Q: What is the starting design, and how does it sit?

A: It is an antibody Fv against a bacterial DUF86 domain-containing protein.

Target: MSPSNVEITKHIFDEIEFILKQTSGIDFLTFSKDGVLQRAVIRSFEIIGEASKKLSVEFKSKYQAIPWKEMAGFRDVLIHDYFGVDIEIVWDIAENQIPKIEPQIKQLIDAEEGRSGQQERINY

Starting design: VH: EVQLQQSGAELVRPGASVKLSCKASGYTLNSPAIHWVKQTPVHGLEWIGAIDLQSGDTVYNQKFKGKATLTADISSTTAYMELRSLTSEDSAVYFCISYSDSRSSSYWGQGTTLTVSS VL: DIVMTQSPSSLAVSAGEKVTLSCKSSQSLDFWSGPYQMLAWYQQKPGLSPTLLIYWASKRQSGVPDRFTGSGSGTDFTLTITSVQAEDLAVYYCKQSLSGMTFGGGTKLEIK

Predicted structure:
Amino acid sequence: MSPSNVEITKHIFDEIEFILKQTSGIDFLTFSKDGVLQRAVIRSFEIIGEASKKLSVEFKSKYQAIPWKEMAGFRDVLIHDYFGVDIEIVWDIAENQIPKIEPQIKQLIDAEEGRSGQQERINY
Amino acid sequence: EVQLQQSGAELVRPGASVKLSCKASGYTLNSPAIHWVKQTPVHGLEWIGAIDLQSGDTVYNQKFKGKATLTADISSTTAYMELRSLTSEDSAVYFCISYSDSRSSSYWGQGTTLTVSS
Amino acid sequence: DIVMTQSPSSLAVSAGEKVTLSCKSSQSLDFWSGPYQMLAWYQQKPGLSPTLLIYWASKRQSGVPDRFTGSGSGTDFTLTITSVQAEDLAVYYCKQSLSGMTFGGGTKLEIK
Repeated sequence: MSPSNVEITKHIFDEIEFILKQTSGIDFLTFSKDGVLQRAVIRSFEIIGEASKKLSVEFKSKYQAIPWKEMAGFRDVLIHDYFGVDIEIVWDIAENQIPKIEPQIKQLIDAEEGRSGQQERINY
Repeated sequence: EVQLQQSGAELVRPGASVKLSCKASGYTLNSPAIHWVKQTPVHGLEWIGAIDLQSGDTVYNQKFKGKATLTADISSTTAYMELRSLTSEDSAVYFCISYSDSRSSSYWGQGTTLTVSS
Repeated sequence: DIVMTQSPSSLAVSAGEKVTLSCKSSQSLDFWSGPYQMLAWYQQKPGLSPTLLIYWASKRQSGVPDRFTGSGSGTDFTLTITSVQAEDLAVYYCKQSLSGMTFGGGTKLEIK
């Protein structure tokens, strides 16, 4: 049984929160010298990218403000080119793009869980 | 502070194989992959592939699959590239490159000249 | 596969002149519909290894003189040297890093 779109999105949210936590309070110089941290952040982007590809087209069409294409590209650009990846790009996305995506994903999850609760009440 | 020392020039016969080396110094376990690039007057710079020194994971340019095999020795921080079934088309200067990010990862080896001649 | 085409293949100019080198890709190099143009410029002086000049199409690597300027987006990119100096004698390569790596064929710059 495949996980629901909402469950997949919650996994995406967990990885976003990890990236935000791990990059908080540091600068690029610190990040660029910490290979363990780099691998961890890159892995989280990979998971986000793979999970974004598993979401249904119908589900993604409901939330068009979320940059699903760019999120799916995390895997294709960052992981297939991990060996040639520009770590400055990884940092820039974590610093400047992930904080913008986080509230949109949270709003999506809240909306889907509220809708599910309403639907359950209606079905009585 | 990262320094890449490549093996010396090679003169080999067609049909043979050769194994080129790239030793990294100043490299840590958290350092990223070693890349390999071929340079000829006709084609300029061509990316061959990369290997992660810690995991041994590889990625190849499709053009070089079957020609090049990348390996690594973690204990000596050395990357290797074996070129098989050599022809005159394989005569080139080969560089190894260490990448960690674009601002600090411009470490290129000095290049190894390979000449394939009967 | 992304094909990178550079022009001209060579040129010669006098010191102090401005030069513009062209690099075109067969596919857009834009990532995130914004500042992430996955295009770099390298300089290779005679007998030496290549060195990075420009990344993200327009950002100068640390230590690169202001006379080197990268510009462009999508599929069309340029490297401009506003006052060429004798030490700029080199071959200049563009490189895409959006999908693997592909270098252009290079532009040889000579100083008269």

Every structure and outcome here comes from computation, not experiment. Numbering runs sequentially along each chain; binder residues are marked VH or VL, and the rest are the target's.

VL F31, W32 and Y36, in CDR-L1, lie against a helical face including F74, V77, I89 and I93. VL Y55, W56 and K59 gather around E88. VH H35 and V59 meet loop residue F83, while VH D52 and R103 form salt bridges with R39 and E88, respectively.

Q: VL S99, in CDR-L3, has no steady target contact. Would you expect S99R to destabilise the complex?

A: No, the complex is likely stabilised. The arginine grazes D76 and H80, while VL W32 loses P67. Positive charge near D76 may help, though such faint contact explains little. This becomes the baseline.

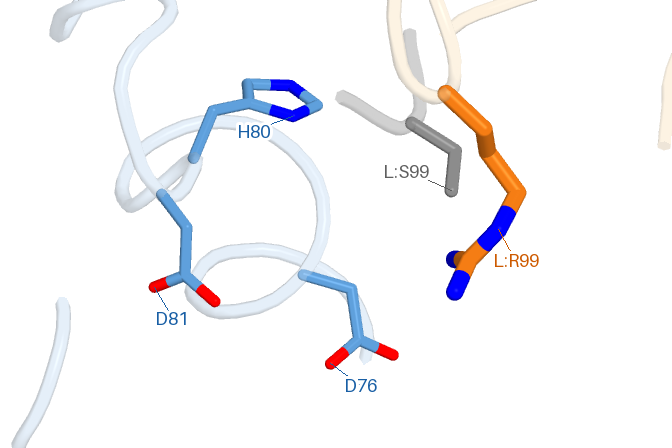
VL S99R near D76, H80 and D81, with the old side chain gray, the new orange and target residues blue. Here and below, any dashes link polar atoms that lie close in one sampled model; the text goes by what most predictions agree on, which may be fewer bonds.

Q: VL Y36 packs against I89, D92 and I93 and hydrogen-bonds to D92. How does Y36F compare with the baseline?

A: It probably underperforms, and no reliable pose emerges. Only the hydroxyl is removed, suggesting that its bond to D92 matters. Tyrosine stays.

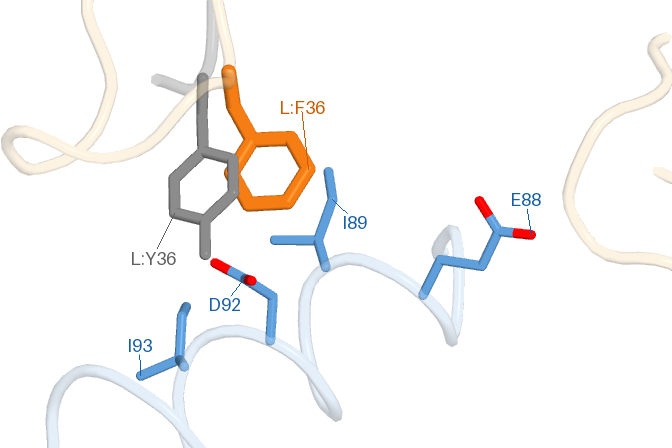
VL Y36F with E88, I89, D92 and I93.

Q: VH D101, in CDR-H3, bonds backbone to backbone with I87, and VL R99 grazes D76 and H80. Does VH D101R with VL R99I push affinity up or down?

A: Down, by prediction, so neither is kept. VH R101 merely brushes D86, and VL I99 finds no steady partner. VH R103 gains packing on E88, but VL Y55 and K59 lose it, which may explain the drop.

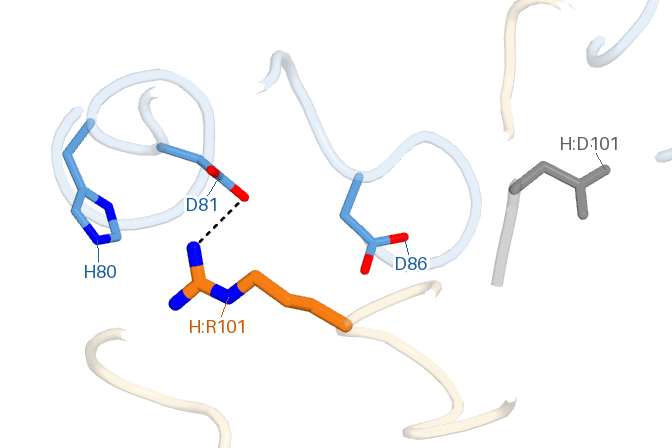
VH D101R with H80, D81 and D86, the old binder overlaid on the new pose.

Q: VH D57 lacks steady contact, VH D101 bonds to I87, and VL W32 packs against E70, F74, I93, Q97 and I101. Would VH D57E/D101Q with VL W32F leave binding unaffected?

A: No, predicted binding rises. VH E57 reaches F83, VH Q101 packs against I87, and VL F32 keeps tryptophan's partners while adding P67. The smaller ring may fit this largely hydrophobic patch better, but the credit cannot be divided. All three enter the baseline.

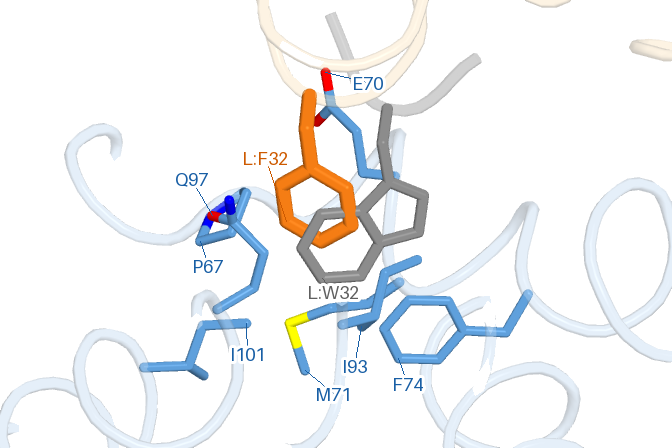
VL W32F among P67, E70, F74, I93, Q97 and I101.

Q: VH H35 now skims Y82 and G84, VH E57 rests on F83, and VL W56, in CDR-L2, covers E88, I89 and D92. Would VH H35Y/E57Y with VL W56D destabilise the complex?

A: Yes, likely by a lot. Both tyrosines pack against F83, but VL D56 has no steady contact and VL Y55 loses its hydrogen bond to E88. Swapping a broad ring for negative charge beside two acids is a plausible cause. The baseline stands.

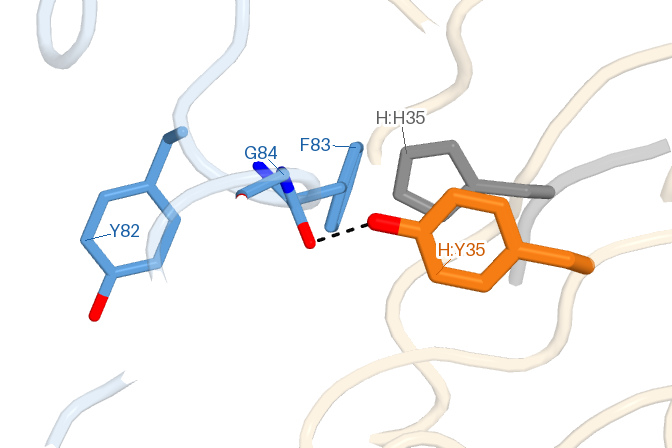
VH H35Y beside Y82, F83 and G84.

Q: VH T58 has no steady contact, VL F31 lies against E70, F74, V77 and I93, and VL Y36 bonds to D92. How do you rate VH T58S with VL F31I/Y36R?

A: It probably falls far below the baseline and is dropped. With no trustworthy pose, I can only infer that removing both rings undermines packing on the helices.

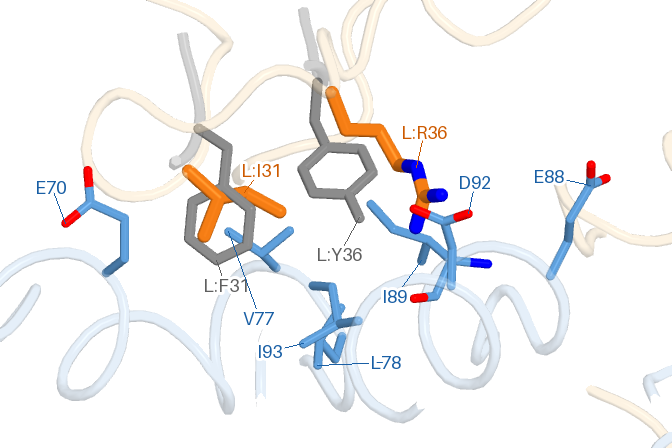
VL F31I/Y36R overlaid on the earlier design's pose, near E70, V77, I89, D92 and I93.

Q: VH L29 brushes R39, VH H35 skims Y82 and G84, and VL F31 sits on the helices. Which way does VH L29M/H35N with VL F31L move affinity?

A: Sharply down, as modelled, so they are discarded. VH M29 has no steady partner, VH N35 grazes F83, and VL L31 retains only F74. VL Y55 also loses E88. Leucine may cover too little surface, though it is not tested alone.

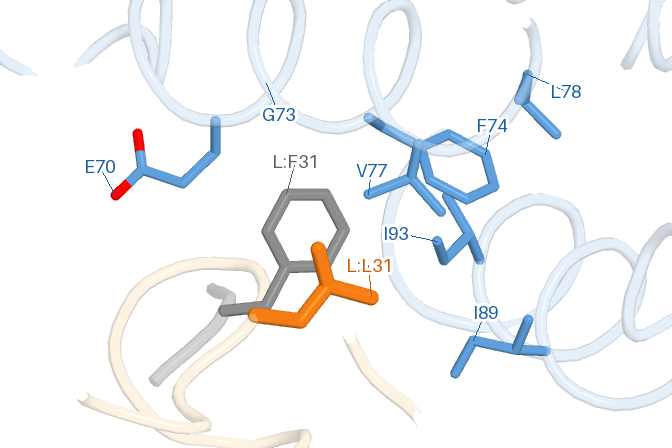
VL F31L with E70, F74, V77 and I93.

Q: VH S102, in CDR-H3, packs against F28. Is it true that S102G leaves binding unaffected?

A: Yes, predicted binding is essentially unaffected. Glycine just brushes F28 and S32, and VH Q101 stops packing against I87, so these contacts seem to contribute little. The baseline keeps serine.

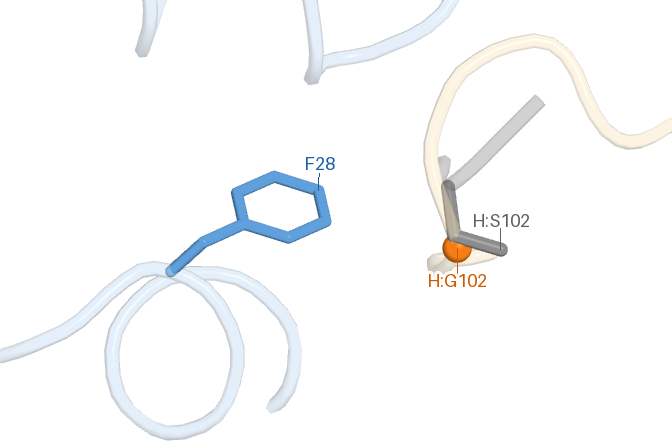
VH S102G beside F28.

Q: VH H35 skims the target loop, VH V59 packs against Y82, and VL F32 fills the patch around F74 and I93. Would VH H35Y/V59R with VL F32N destabilise the complex?

A: Yes, it is likely destabilised. The pose shifts: VH Y35 grazes D81 and F83, and VH R59 meets Y82 and F83. VL N32 packs only against G73, and VL F31 loses E70, F74 and I93. A small polar side chain probably suits that patch poorly. None is kept.

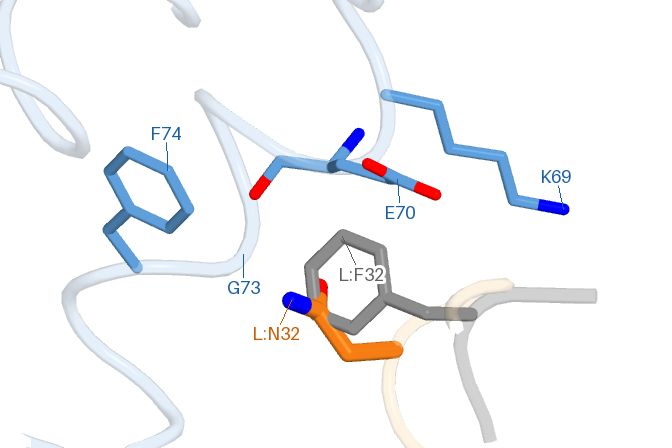
VL F32N near K69, E70, G73 and F74, the old binder overlaid on the new pose.

Q: VL Y36 bonds to D92 and packs against I89, I93 and Q97, while VL R99 now lacks steady contact. How does VL Y36T/R99D compare?

A: It probably underperforms the baseline by far, yields no dependable pose and is set aside. Threonine's hydroxyl presumably lacks tyrosine's reach, and aspartate may be unwelcome near D76.

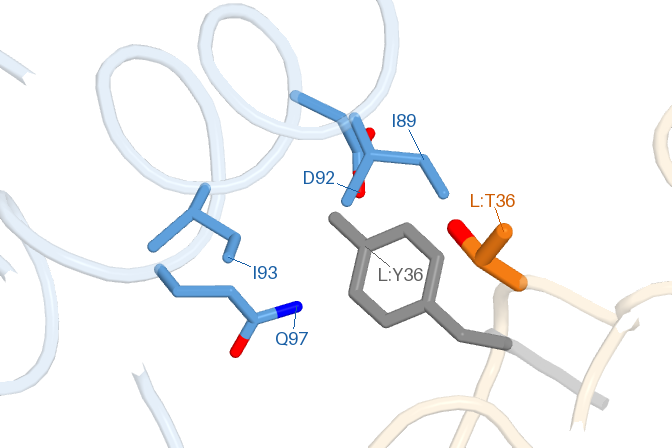
VL Y36T with I89, D92, I93 and Q97.

Q: VL F31 packs on the helices; in CDR-L3, VL S97 has no steady contact and VL L98 grazes D76 and V77. Does VL F31L/S97R/L98M raise or lower affinity?

A: The prediction is much lower, without a credible pose, so the baseline holds. Leucine at VL 31 again accompanies a large loss, hinting that a ring belongs there.

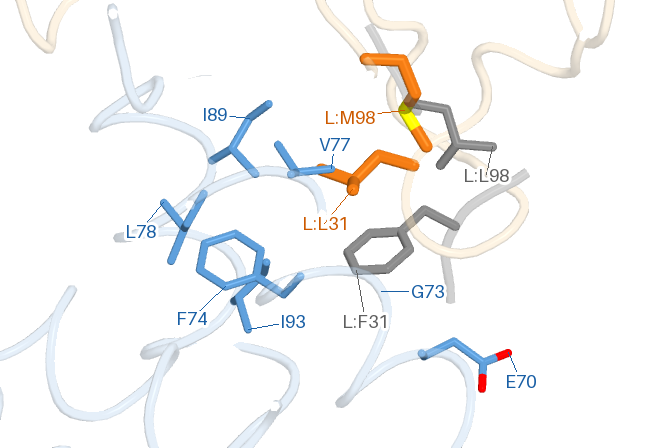
VL F31L/L98M near E70, F74, V77 and I93.

Q: VH R103 now forms a salt bridge with D86, while VL F31 and L98 sit as before. Would VH R103T with VL F31Y/L98Y leave binding unchanged?

A: No, computed binding rises, and all three join the baseline. VH T103 only grazes E88. VL Y31 hydrogen-bonds to the backbone of E70 and F74 and packs against E70, G73, V77 and L78, while VL Y98 rests on V77. Keeping a ring while adding a hydroxyl may help, although no substitution is isolated.

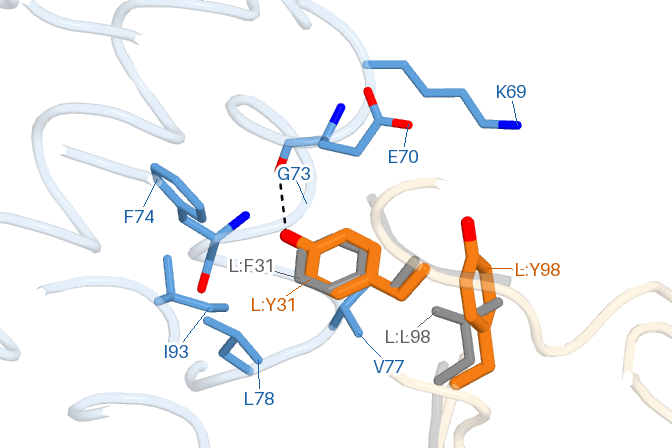
VL F31Y/L98Y with E70, G73, F74, V77 and L78.

Q: VH S102 brushes F28, S32 and I87, VL Y31 bonds to the helix backbone, and VL Y36 bonds to D92. Would VH S102I with VL Y31F/Y36K destabilise the complex?

A: Yes, likely severely, and no convincing pose remains. Both tyrosine hydroxyls go, and lysine, despite complementing D92 in charge, probably cannot replace the ring's packing. The baseline is unchanged.

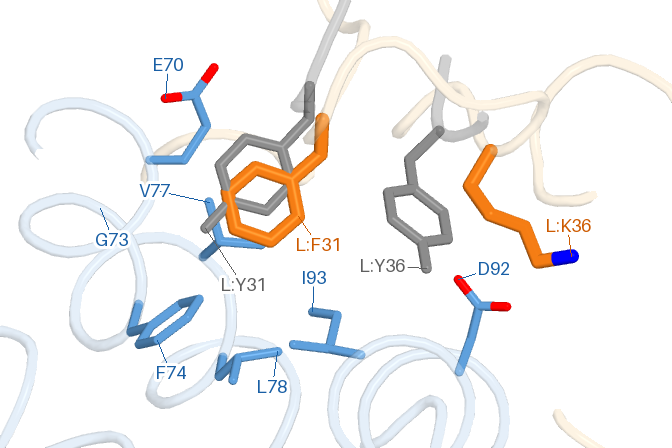
VL Y31F/Y36K with E70, F74, V77, D92 and I93.

Q: VH D52, in CDR-H2, now only grazes F83, and VL S33 grazes E70. How do you rate VH D52K with VL S33D?

A: It probably outperforms the baseline, and replaces it. VH K52 packs against D81 and Y82, while VL D33 still just brushes E70. The pose shifts: VH P32, A33 and H35 gain packing on G84, Y82 and F83, respectively, as VH A33, E57 and V59 leave F83. Reversing the charge near D81 may favor this arrangement, though the pair is untested separately.

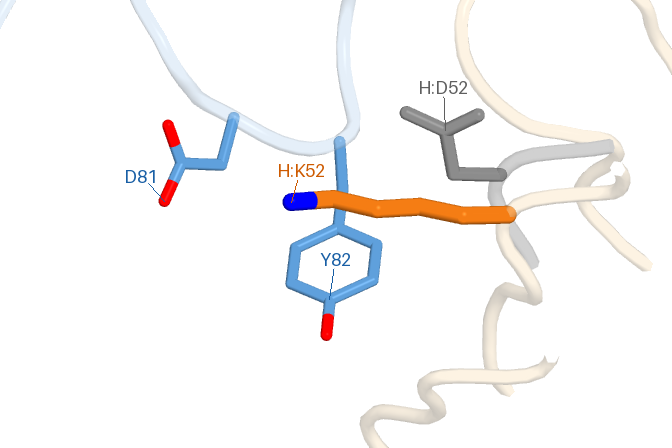
VH D52K with D81 and Y82, the old binder overlaid on the new pose.

Q: VL Y36 hydrogen-bonds to D92 and the I93 backbone, and framework residue VL Y55 to E88. Does VL Y36S/Y55L push affinity up or down?

A: Far down, in the prediction, so both tyrosines stay. VL S36 only grazes I89 and D92, and VL L55 grazes D86. Losing ring packing and hydrogen bonds together is the likely cause.

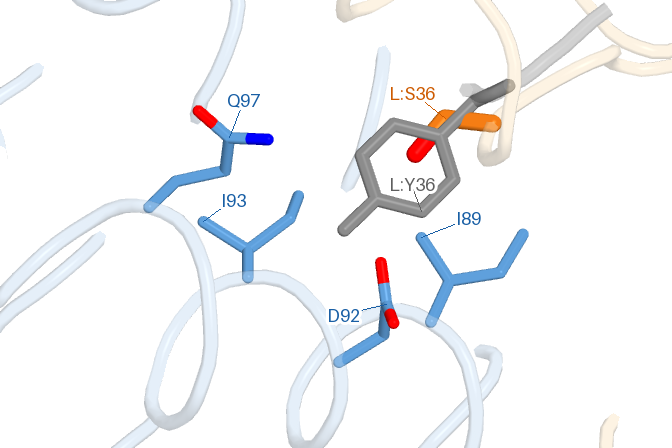
VL Y36S with I89, D92, I93 and Q97.

Q: Which design comes out best overall?

A: The one carrying VH D52K/D57E/D101Q/R103T and VL F31Y/W32F/S33D/L98Y/S99R. It is predicted to bind far better than the start, with moderate confidence in its interface.

Final design: VH: EVQLQQSGAELVRPGASVKLSCKASGYTLNSPAIHWVKQTPVHGLEWIGAIKLQSGETVYNQKFKGKATLTADISSTTAYMELRSLTSEDSAVYFCISYSQSTSSSYWGQGTTLTVSS VL: DIVMTQSPSSLAVSAGEKVTLSCKSSQSLDYFDGPYQMLAWYQQKPGLSPTLLIYWASKRQSGVPDRFTGSGSGTDFTLTITSVQAEDLAVYYCKQSYRGMTFGGGTKLEIK

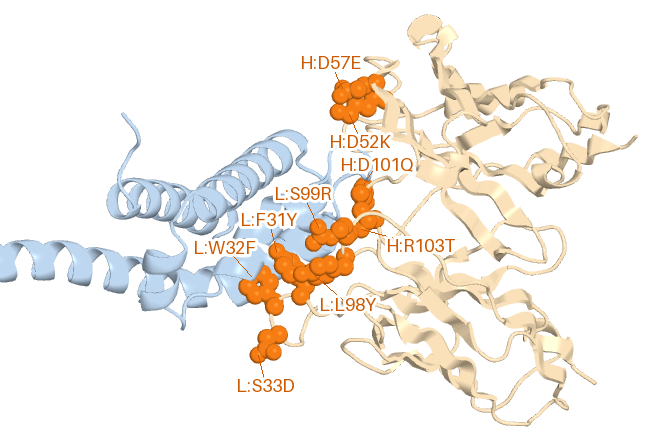
The whole final complex, target pale blue and binder pale orange, with side chains that differ from the start as orange spheres.

Q: What does this target want from a binder?

A: The predictions favor aromatic CDR-L1 side chains on its helices: tyrosine at VL 31 reaching the E70 and F74 backbone, phenylalanine at VL 32 against F74, I93 and I101, and tyrosine at VL 36 bonding to D92. Every step replacing VL Y36 fares worse, even with phenylalanine.

They also favor VL Y55, W56 and K59 around E88, and VH H35, K52 and V59 around the D81 to F83 loop. Arginine at VL 99 helps in the model, while VH 102 tolerates glycine. Although the evidence comes mostly from combined substitutions, the predictions argue against non-aromatic residues at VL 31, 32 and 36, negative charge at VL 56, and changes that loosen the hold on E88.